# A nanobody against transcription elongation factor GreAB

Target, GreAB from Myxococcota (possibly a single domain): MTQAKLDKEALKQALVGLLSAERDTVREAQRATSEGVTHEDNRQESDKDMRSTEASYLARGQAARAQALEEDVNKVRAMALRKFREDSPIGISAVVELVVDGAQERLVWLAPAGGGSELEQAGQLIHVVTPPSPLGRLLLGAHVGDLFDLETPGKSEEIEIRAVQ

Starting nanobody: QVQLQESGGGLVQPGGSLRLSCAASGSIEDPYAWGWYRQTPGNQRELVATITFDGVTRYADSLKGRFTISRENAENTVYLQMNSLKPEDTAIYYCKYIELDEDGDVDVYWGQGTQVTVSS

Co-folded model of the target and the binder:
Amino acid sequence: MTQAKLDKEALKQALVGLLSAERDTVREAQRATSEGVTHEDNRQESDKDMRSTEASYLARGQAARAQALEEDVNKVRAMALRKFREDSPIGISAVVELVVDGAQERLVWLAPAGGGSELEQAGQLIHVVTPPSPLGRLLLGAHVGDLFDLETPGKSEEIEIRAVQ
Amino acid sequence: QVQLQESGGGLVQPGGSLRLSCAASGSIEDPYAWGWYRQTPGNQRELVATITFDGVTRYADSLKGRFTISRENAENTVYLQMNSLKPEDTAIYYCKYIELDEDGDVDVYWGQGTQVTVSS
């Protein structure tokens, strides 16, 4: 079954929302961790120093993660949404229909960030991939009709690019 | 602004080998990937192989083991080593070159094609 036409602006808003929610969750966790370090610093035993050090590492990691997510949100917001014709090379913002091993259909959206996210529109599941990912590297610049293998540990899948929008 | 020069095609007997090359010149900006495609009359171009600038390769499944894609980044050149050639490999072989633009999207360039004929 040929996939329904998708609303890319709605997909963009959904991905922004997903990434923003994750960012906010990490920020809240980071805030709680930082408050624990600040308020736990009354020295009573040497073991408290070790716990404060571990919490400080966690808080820095959470802050770095939140910043990366903020950058991802900004990349997705700034993404120009393009229309693709059958003869266009696949590029950023393309929604690509793949056929895996001659049978299984999969929808993939090539986006600048948010790889691994799953979105749903009109009852169809859309997998977000980014250019640096294994599949993204094969899709960027490819054409409808290209047939190739995608290899992962213990598995080889035959991929056909069936359609693009 | 980018020009591709293909070479290495020709007539070869079954079981033989050829090495195609394709060099890019002109305003080379942000290289991303190379590809080889082939086409017989009346058929759509089919993918033969691709290689990214950092060396990740992919091949059409039917050609694994016989064809090898490689690149020389310093010379902006891609190669296709074709071994154990069969009559069904007869086709025009096209080089494809891909650059990234400022927005991280693609600019695609095609060569004019080089004929490979496998015949006894």

The site comprised a helix bearing Arg137 and Leu138, a loop from Leu140 to Val144, strand residues including Asp146, Phe148 and Asp149, and loops around Ile92 and Pro131. The nanobody met it with both CDR and framework residues. Numbering is sequential along each chain, not by antibody convention.

All structures and changes in binding were computed, and none was checked by experiment. Each mutant was built on, and compared with, the best design so far, the incumbent.

## 1. Gly104Tyr

Gly104, in the binder's CDR3, only grazed target Ile92. The variant was predicted to bind better and became the incumbent. Tyrosine packed against target Ile92 and Pro131, and binder Leu100 settled on target Leu140. The added nonpolar contact probably outweighed the loss of binder Lys64's salt bridge and Asp105's hydrogen bond.

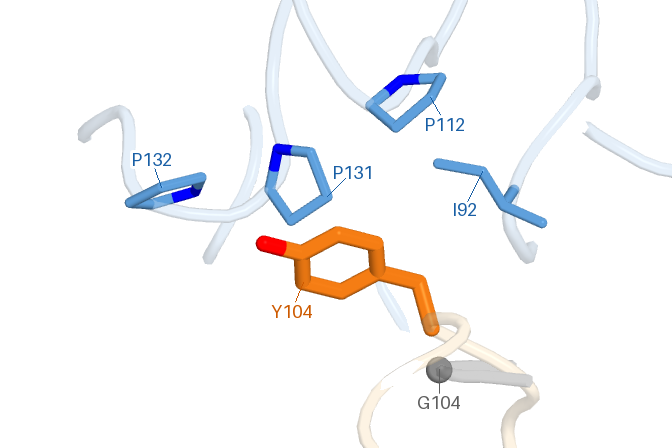
Gly104Tyr near Ile92 and Pro131, with the old side chain gray, the new one orange and target residues blue. Each close-up shows one of several predicted models, with close polar atoms joined by dashes; the text follows the consensus of the predictions, so the two can differ.

## 2. Asp54Asn/Tyr104Trp

Asp54, in CDR2, formed a salt bridge with target Arg137, while Tyr104 lay on target Ile92 and Pro131. In short, much worse binding was expected. No reliable complex emerged. Lost charge, excess bulk or both could have been responsible.

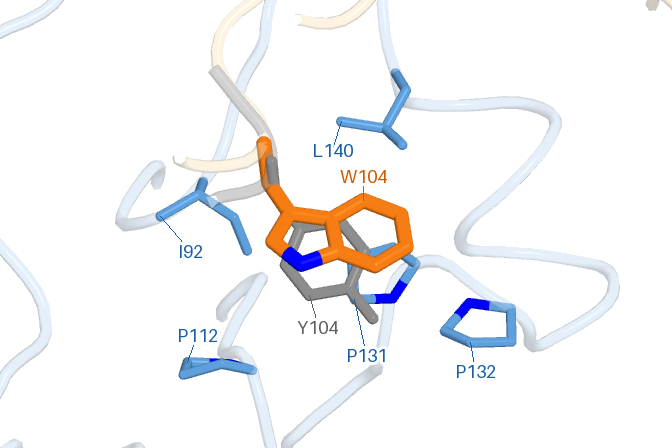
Tyr104Trp among target Ile92, Pro131 and Leu140.

## 3. Tyr104Leu

The binder's tyrosine spanned target Ile92 and Pro131. With leucine, predicted binding came out weaker than the incumbent's. Leucine retained Ile92 but lost Pro131, suggesting that hydrophobicity without the ring's reach was insufficient.

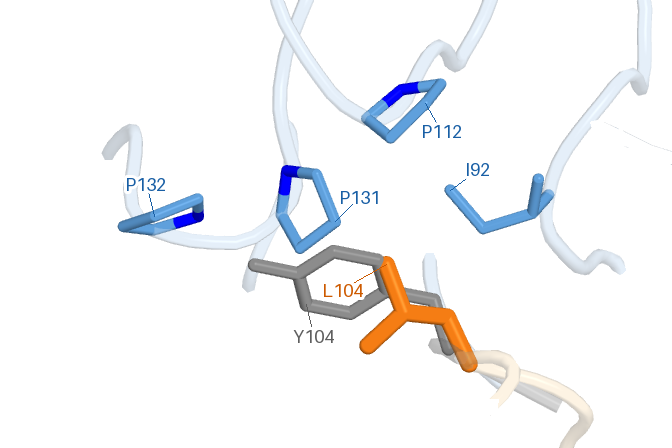
Tyr104Leu beside target Ile92 and Pro131.

## 4. Asp103Val/Val106Met

In CDR3, Asp103 brushed target Ile92, and Val106 lightly touched target Ile90, Gly91, Leu140 and Gly141. Modelling indicated a greatly weakened interface, with no dependable binding mode. Such faint original contacts did not explain the result, and neither edit was tested alone.

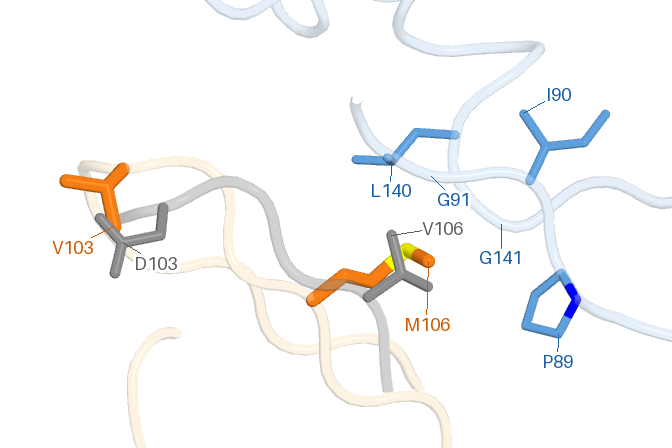
Asp103Val/Val106Met, with target Ile90, Gly91, Leu140 and Gly141.

## 5. Lys96Tyr

Lys96, at the base of CDR3, hydrogen-bonded to the backbone of target Gly141. For this variant, computed binding was far worse, and the nanobody could not be placed with confidence. A bulky ring probably could not replace a flexible amine reaching toward the backbone.

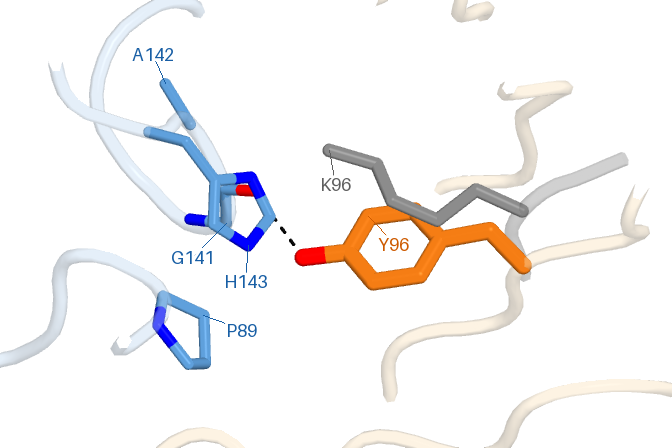
Lys96Tyr by target Gly141 and His143.

## 6. Thr52Leu

Thr52, in CDR2, scarcely reached target Arg137. The mutant was predicted to bind better and took over as incumbent. Leucine packed on Arg137, plausibly against the hydrocarbon stem of its side chain, and binder Lys64 regained its salt bridge with target Asp149.

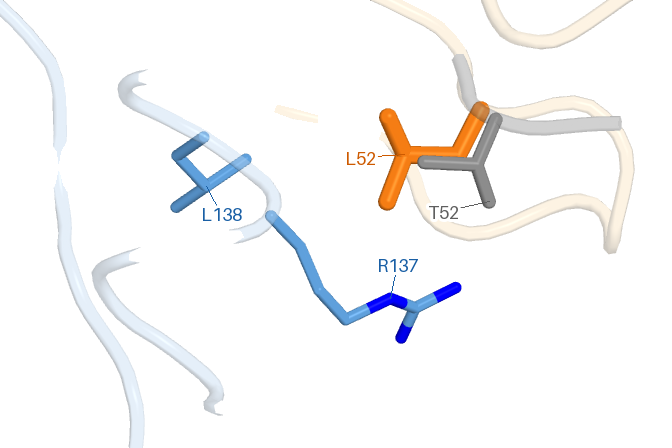
Thr52Leu next to target Arg137 and Leu138.

## 7. Tyr104Phe

Tyr104 still rested on target Ile92 and Pro131. The forecast was little change in binding, and tyrosine stayed. Phenylalanine kept both contacts, implying that the ring mattered and the hydroxyl was dispensable.

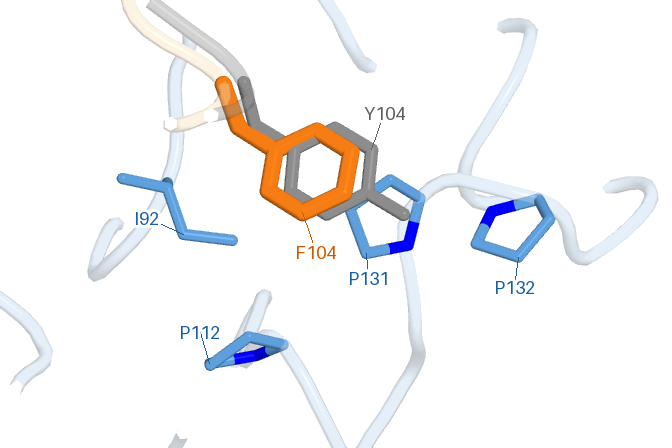
Tyr104Phe with target Ile92 and Pro131.

## 8. Tyr104Lys

This edit exchanged the ring on target Ile92 and Pro131 for a flexible, charged chain. Modelled binding came out weaker than the incumbent's. Lysine only skimmed Ile92, and binder Leu100 lost its packing on target Leu140. Binder Asp105 gained contacts with target Arg82 and Ile92, but these apparently could not make up for the nonpolar packing.

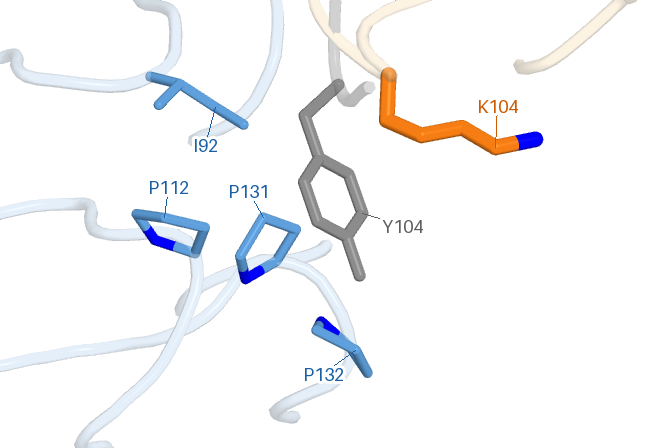
Tyr104Lys near target Ile92 and Pro131.

## 9. Leu100His

Leu100, in CDR3, packed against target Leu140. The model left binding essentially intact, and leucine was retained. Histidine also packed on Leu140, so the position seemed tolerant of polarity. New contacts by binder Tyr104 and Asp105 brought no net benefit.

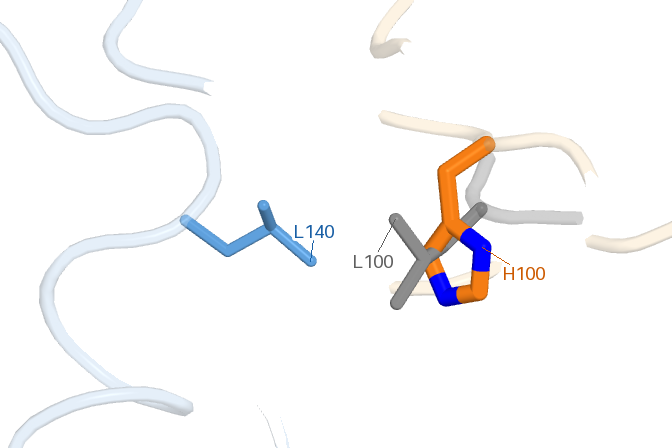
Leu100His beside target Leu140.

## 10. Asp54Glu

Binder Asp54 was paired with target Arg137. The variant was predicted to bind no differently, and aspartate remained. Glutamate preserved the salt bridge, suggesting that an extra methylene was acceptable while the charge was kept.

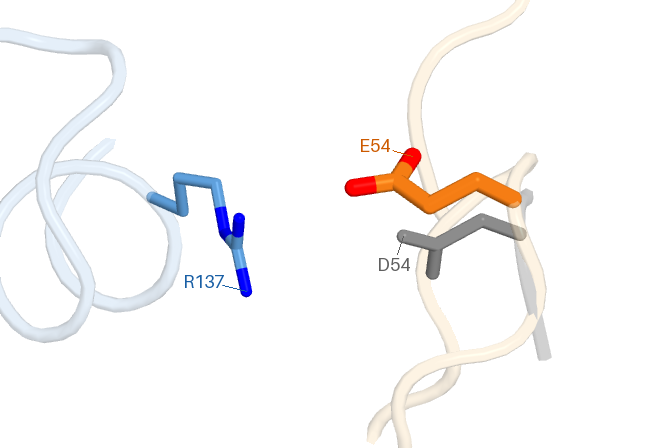
Asp54Glu opposite target Arg137.

## 11. Arg58Phe/Val108Ile

Arg58, in CDR2, packed on target Leu138 and hydrogen-bonded to the backbone of target Asp149. Val108, in CDR3, lay against target Pro89. The prediction was neither gain nor loss, so the incumbent stood. Phenylalanine kept Leu138 but gave up the hydrogen bond, while isoleucine added target Gly141. Either both edits mattered little or their effects cancelled.

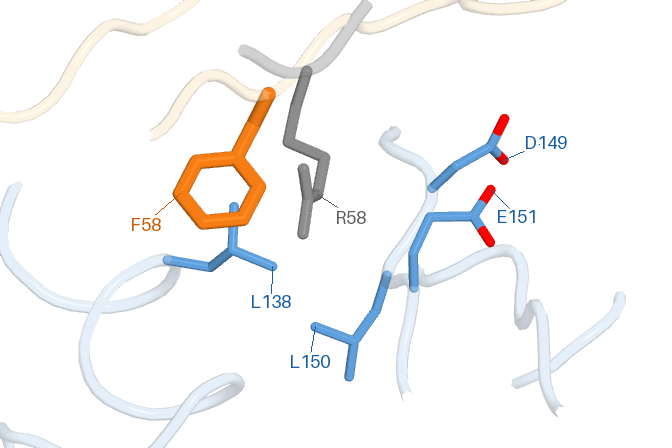
Arg58Phe near target Leu138 and Asp149.

## 12. Leu52Lys/Tyr104Phe

Leu52 packed on target Arg137, and Tyr104 on target Ile92 and Pro131. Binding was expected to be far worse, and no credible complex formed. Because Tyr104Phe alone had been neutral, lysine was the likely cause, placing a positive charge against the target's arginine.

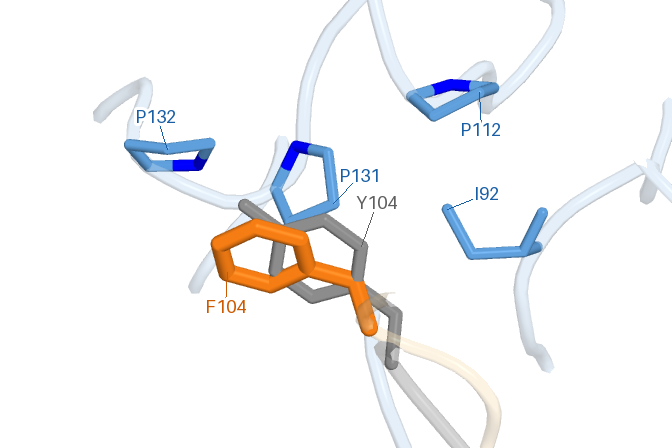
The Tyr104Phe edit of this pair, with target Ile92 and Pro131.

## 13. Asp54Gln/Tyr104Phe

Asp54 supplied the salt bridge to target Arg137, and Tyr104 covered target Ile92 and Pro131. Predicted binding came out much weaker than the incumbent's, without a trustworthy orientation. Phenylalanine had been tolerated, as had the similarly sized glutamate at position 54, which pointed to the missing negative charge. The earlier Asp54Asn double mutant fitted this reading.

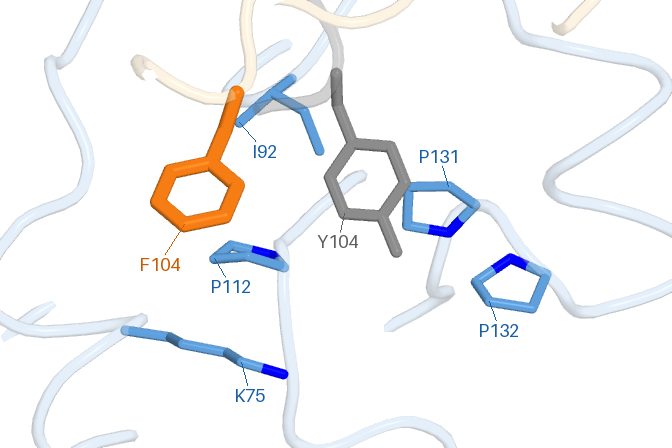
The Tyr104Phe edit, with target Lys75, Ile92 and Pro131.

## 14. Arg58Ala/Asp105Asn

Arg58 contacted target Leu138 and the Asp149 backbone, whereas Asp105, in CDR3, had no persistent partner in the incumbent. Modelling indicated a stronger interface, and this mutant became the incumbent. Alanine packed on target Leu138 and Phe148, binder Leu52 reached Leu138, and binder Tyr59 made a backbone-to-backbone hydrogen bond with Asp149. Asn105 remained unpartnered. The smaller residue at 58 may have let CDR2 approach the target strand, although the two edits' contributions could not be separated.

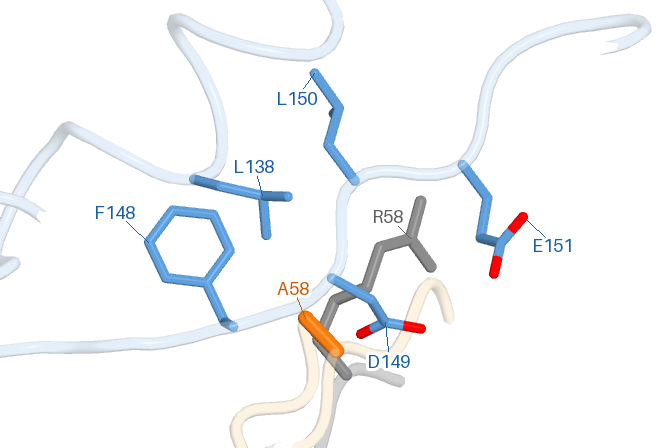
Arg58Ala among target Leu138, Phe148 and Asp149.

## 15. Leu100Ala/Asp107Thr

Leu100 packed on target Leu140, while Asp107, also in CDR3, made no lasting contact. Computed binding was no different, and neither edit was kept. Alanine hardly touched Leu140, and threonine found no partner. Binder Tyr104 and Val106 now packed on Leu140, perhaps compensating.

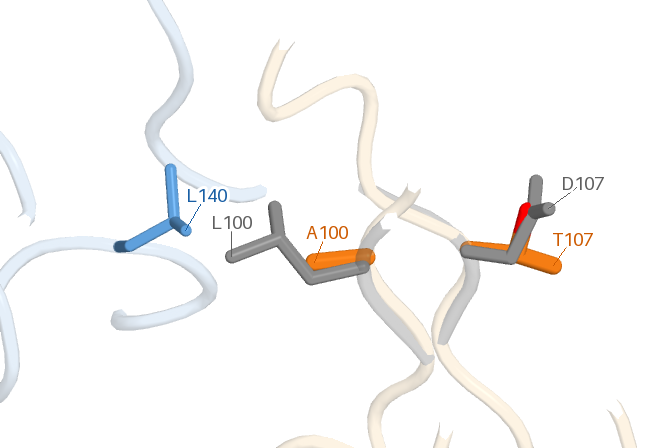
Leu100Ala/Asp107Thr, with target Leu140.

## 16. Leu100Ala

This edit alone shortened the binder side chain lying on target Leu140. The prediction showed neither gain nor loss, leaving the incumbent in place. Alanine again largely lost the contact, while binder Tyr104 gained target Leu140 and Pro132. The neighbouring ring apparently covered for the leucine.

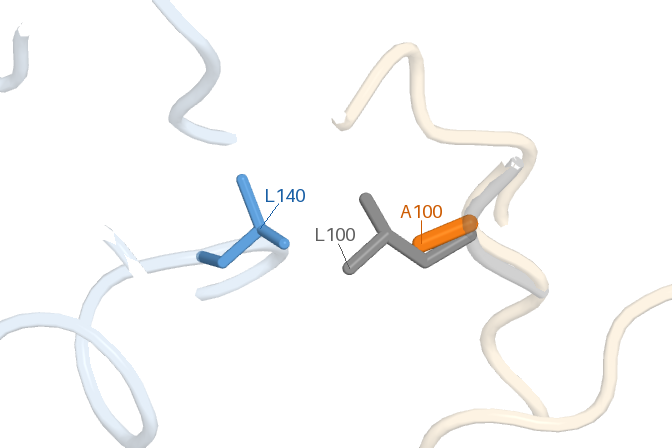
Leu100Ala near target Leu140.

## The final design

The best design was mutant 14, carrying Thr52Leu/Arg58Ala/Gly104Tyr/Asp105Asn. It had a confidently modelled interface and was predicted to bind far better than the starting nanobody.

Final sequence: QVQLQESGGGLVQPGGSLRLSCAASGSIEDPYAWGWYRQTPGNQRELVATILFDGVTAYADSLKGRFTISRENAENTVYLQMNSLKPEDTAIYYCKYIELDEDYNVDVYWGQGTQVTVSS

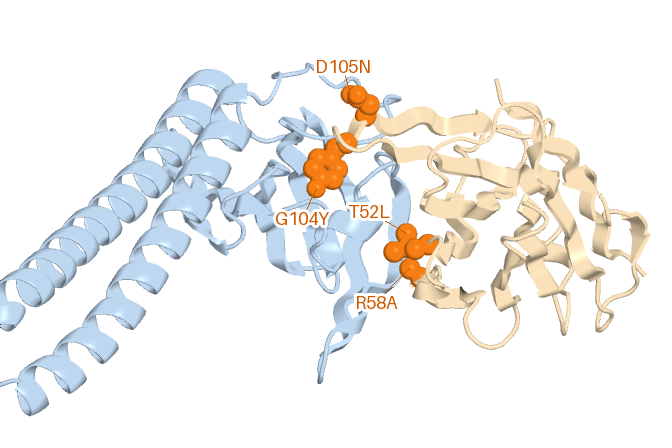
The final complex, with the target pale blue, the binder pale orange and side chains differing from the start as orange spheres.

## What the target wants

The predictions favored an acidic residue at binder position 54 and leucine at 52, both addressing target Arg137. They favored tyrosine or phenylalanine at 104, spanning target Ile92 and Pro131, and retention of Lys96 against the target's Gly141 backbone. Alanine at 58, facing target Leu138 and Phe148, was favored together with Asn105. Position 100 was permissive, accepting leucine, histidine or alanine.

Framework residues Tyr37, Leu47 and Trp110 packed along target His143, Asp146 and Phe148, and Lys64 paired with target Asp149 and Glu151, although none was varied.

The predictions argued against neutralizing binder position 54, placing a positive charge at 52, putting tyrosine at 96, or replacing the ring at 104 with leucine or lysine. The pairs Asp103Val/Val106Met and Asp54Asn/Tyr104Trp were also disfavored, with tryptophan's own effect left unresolved.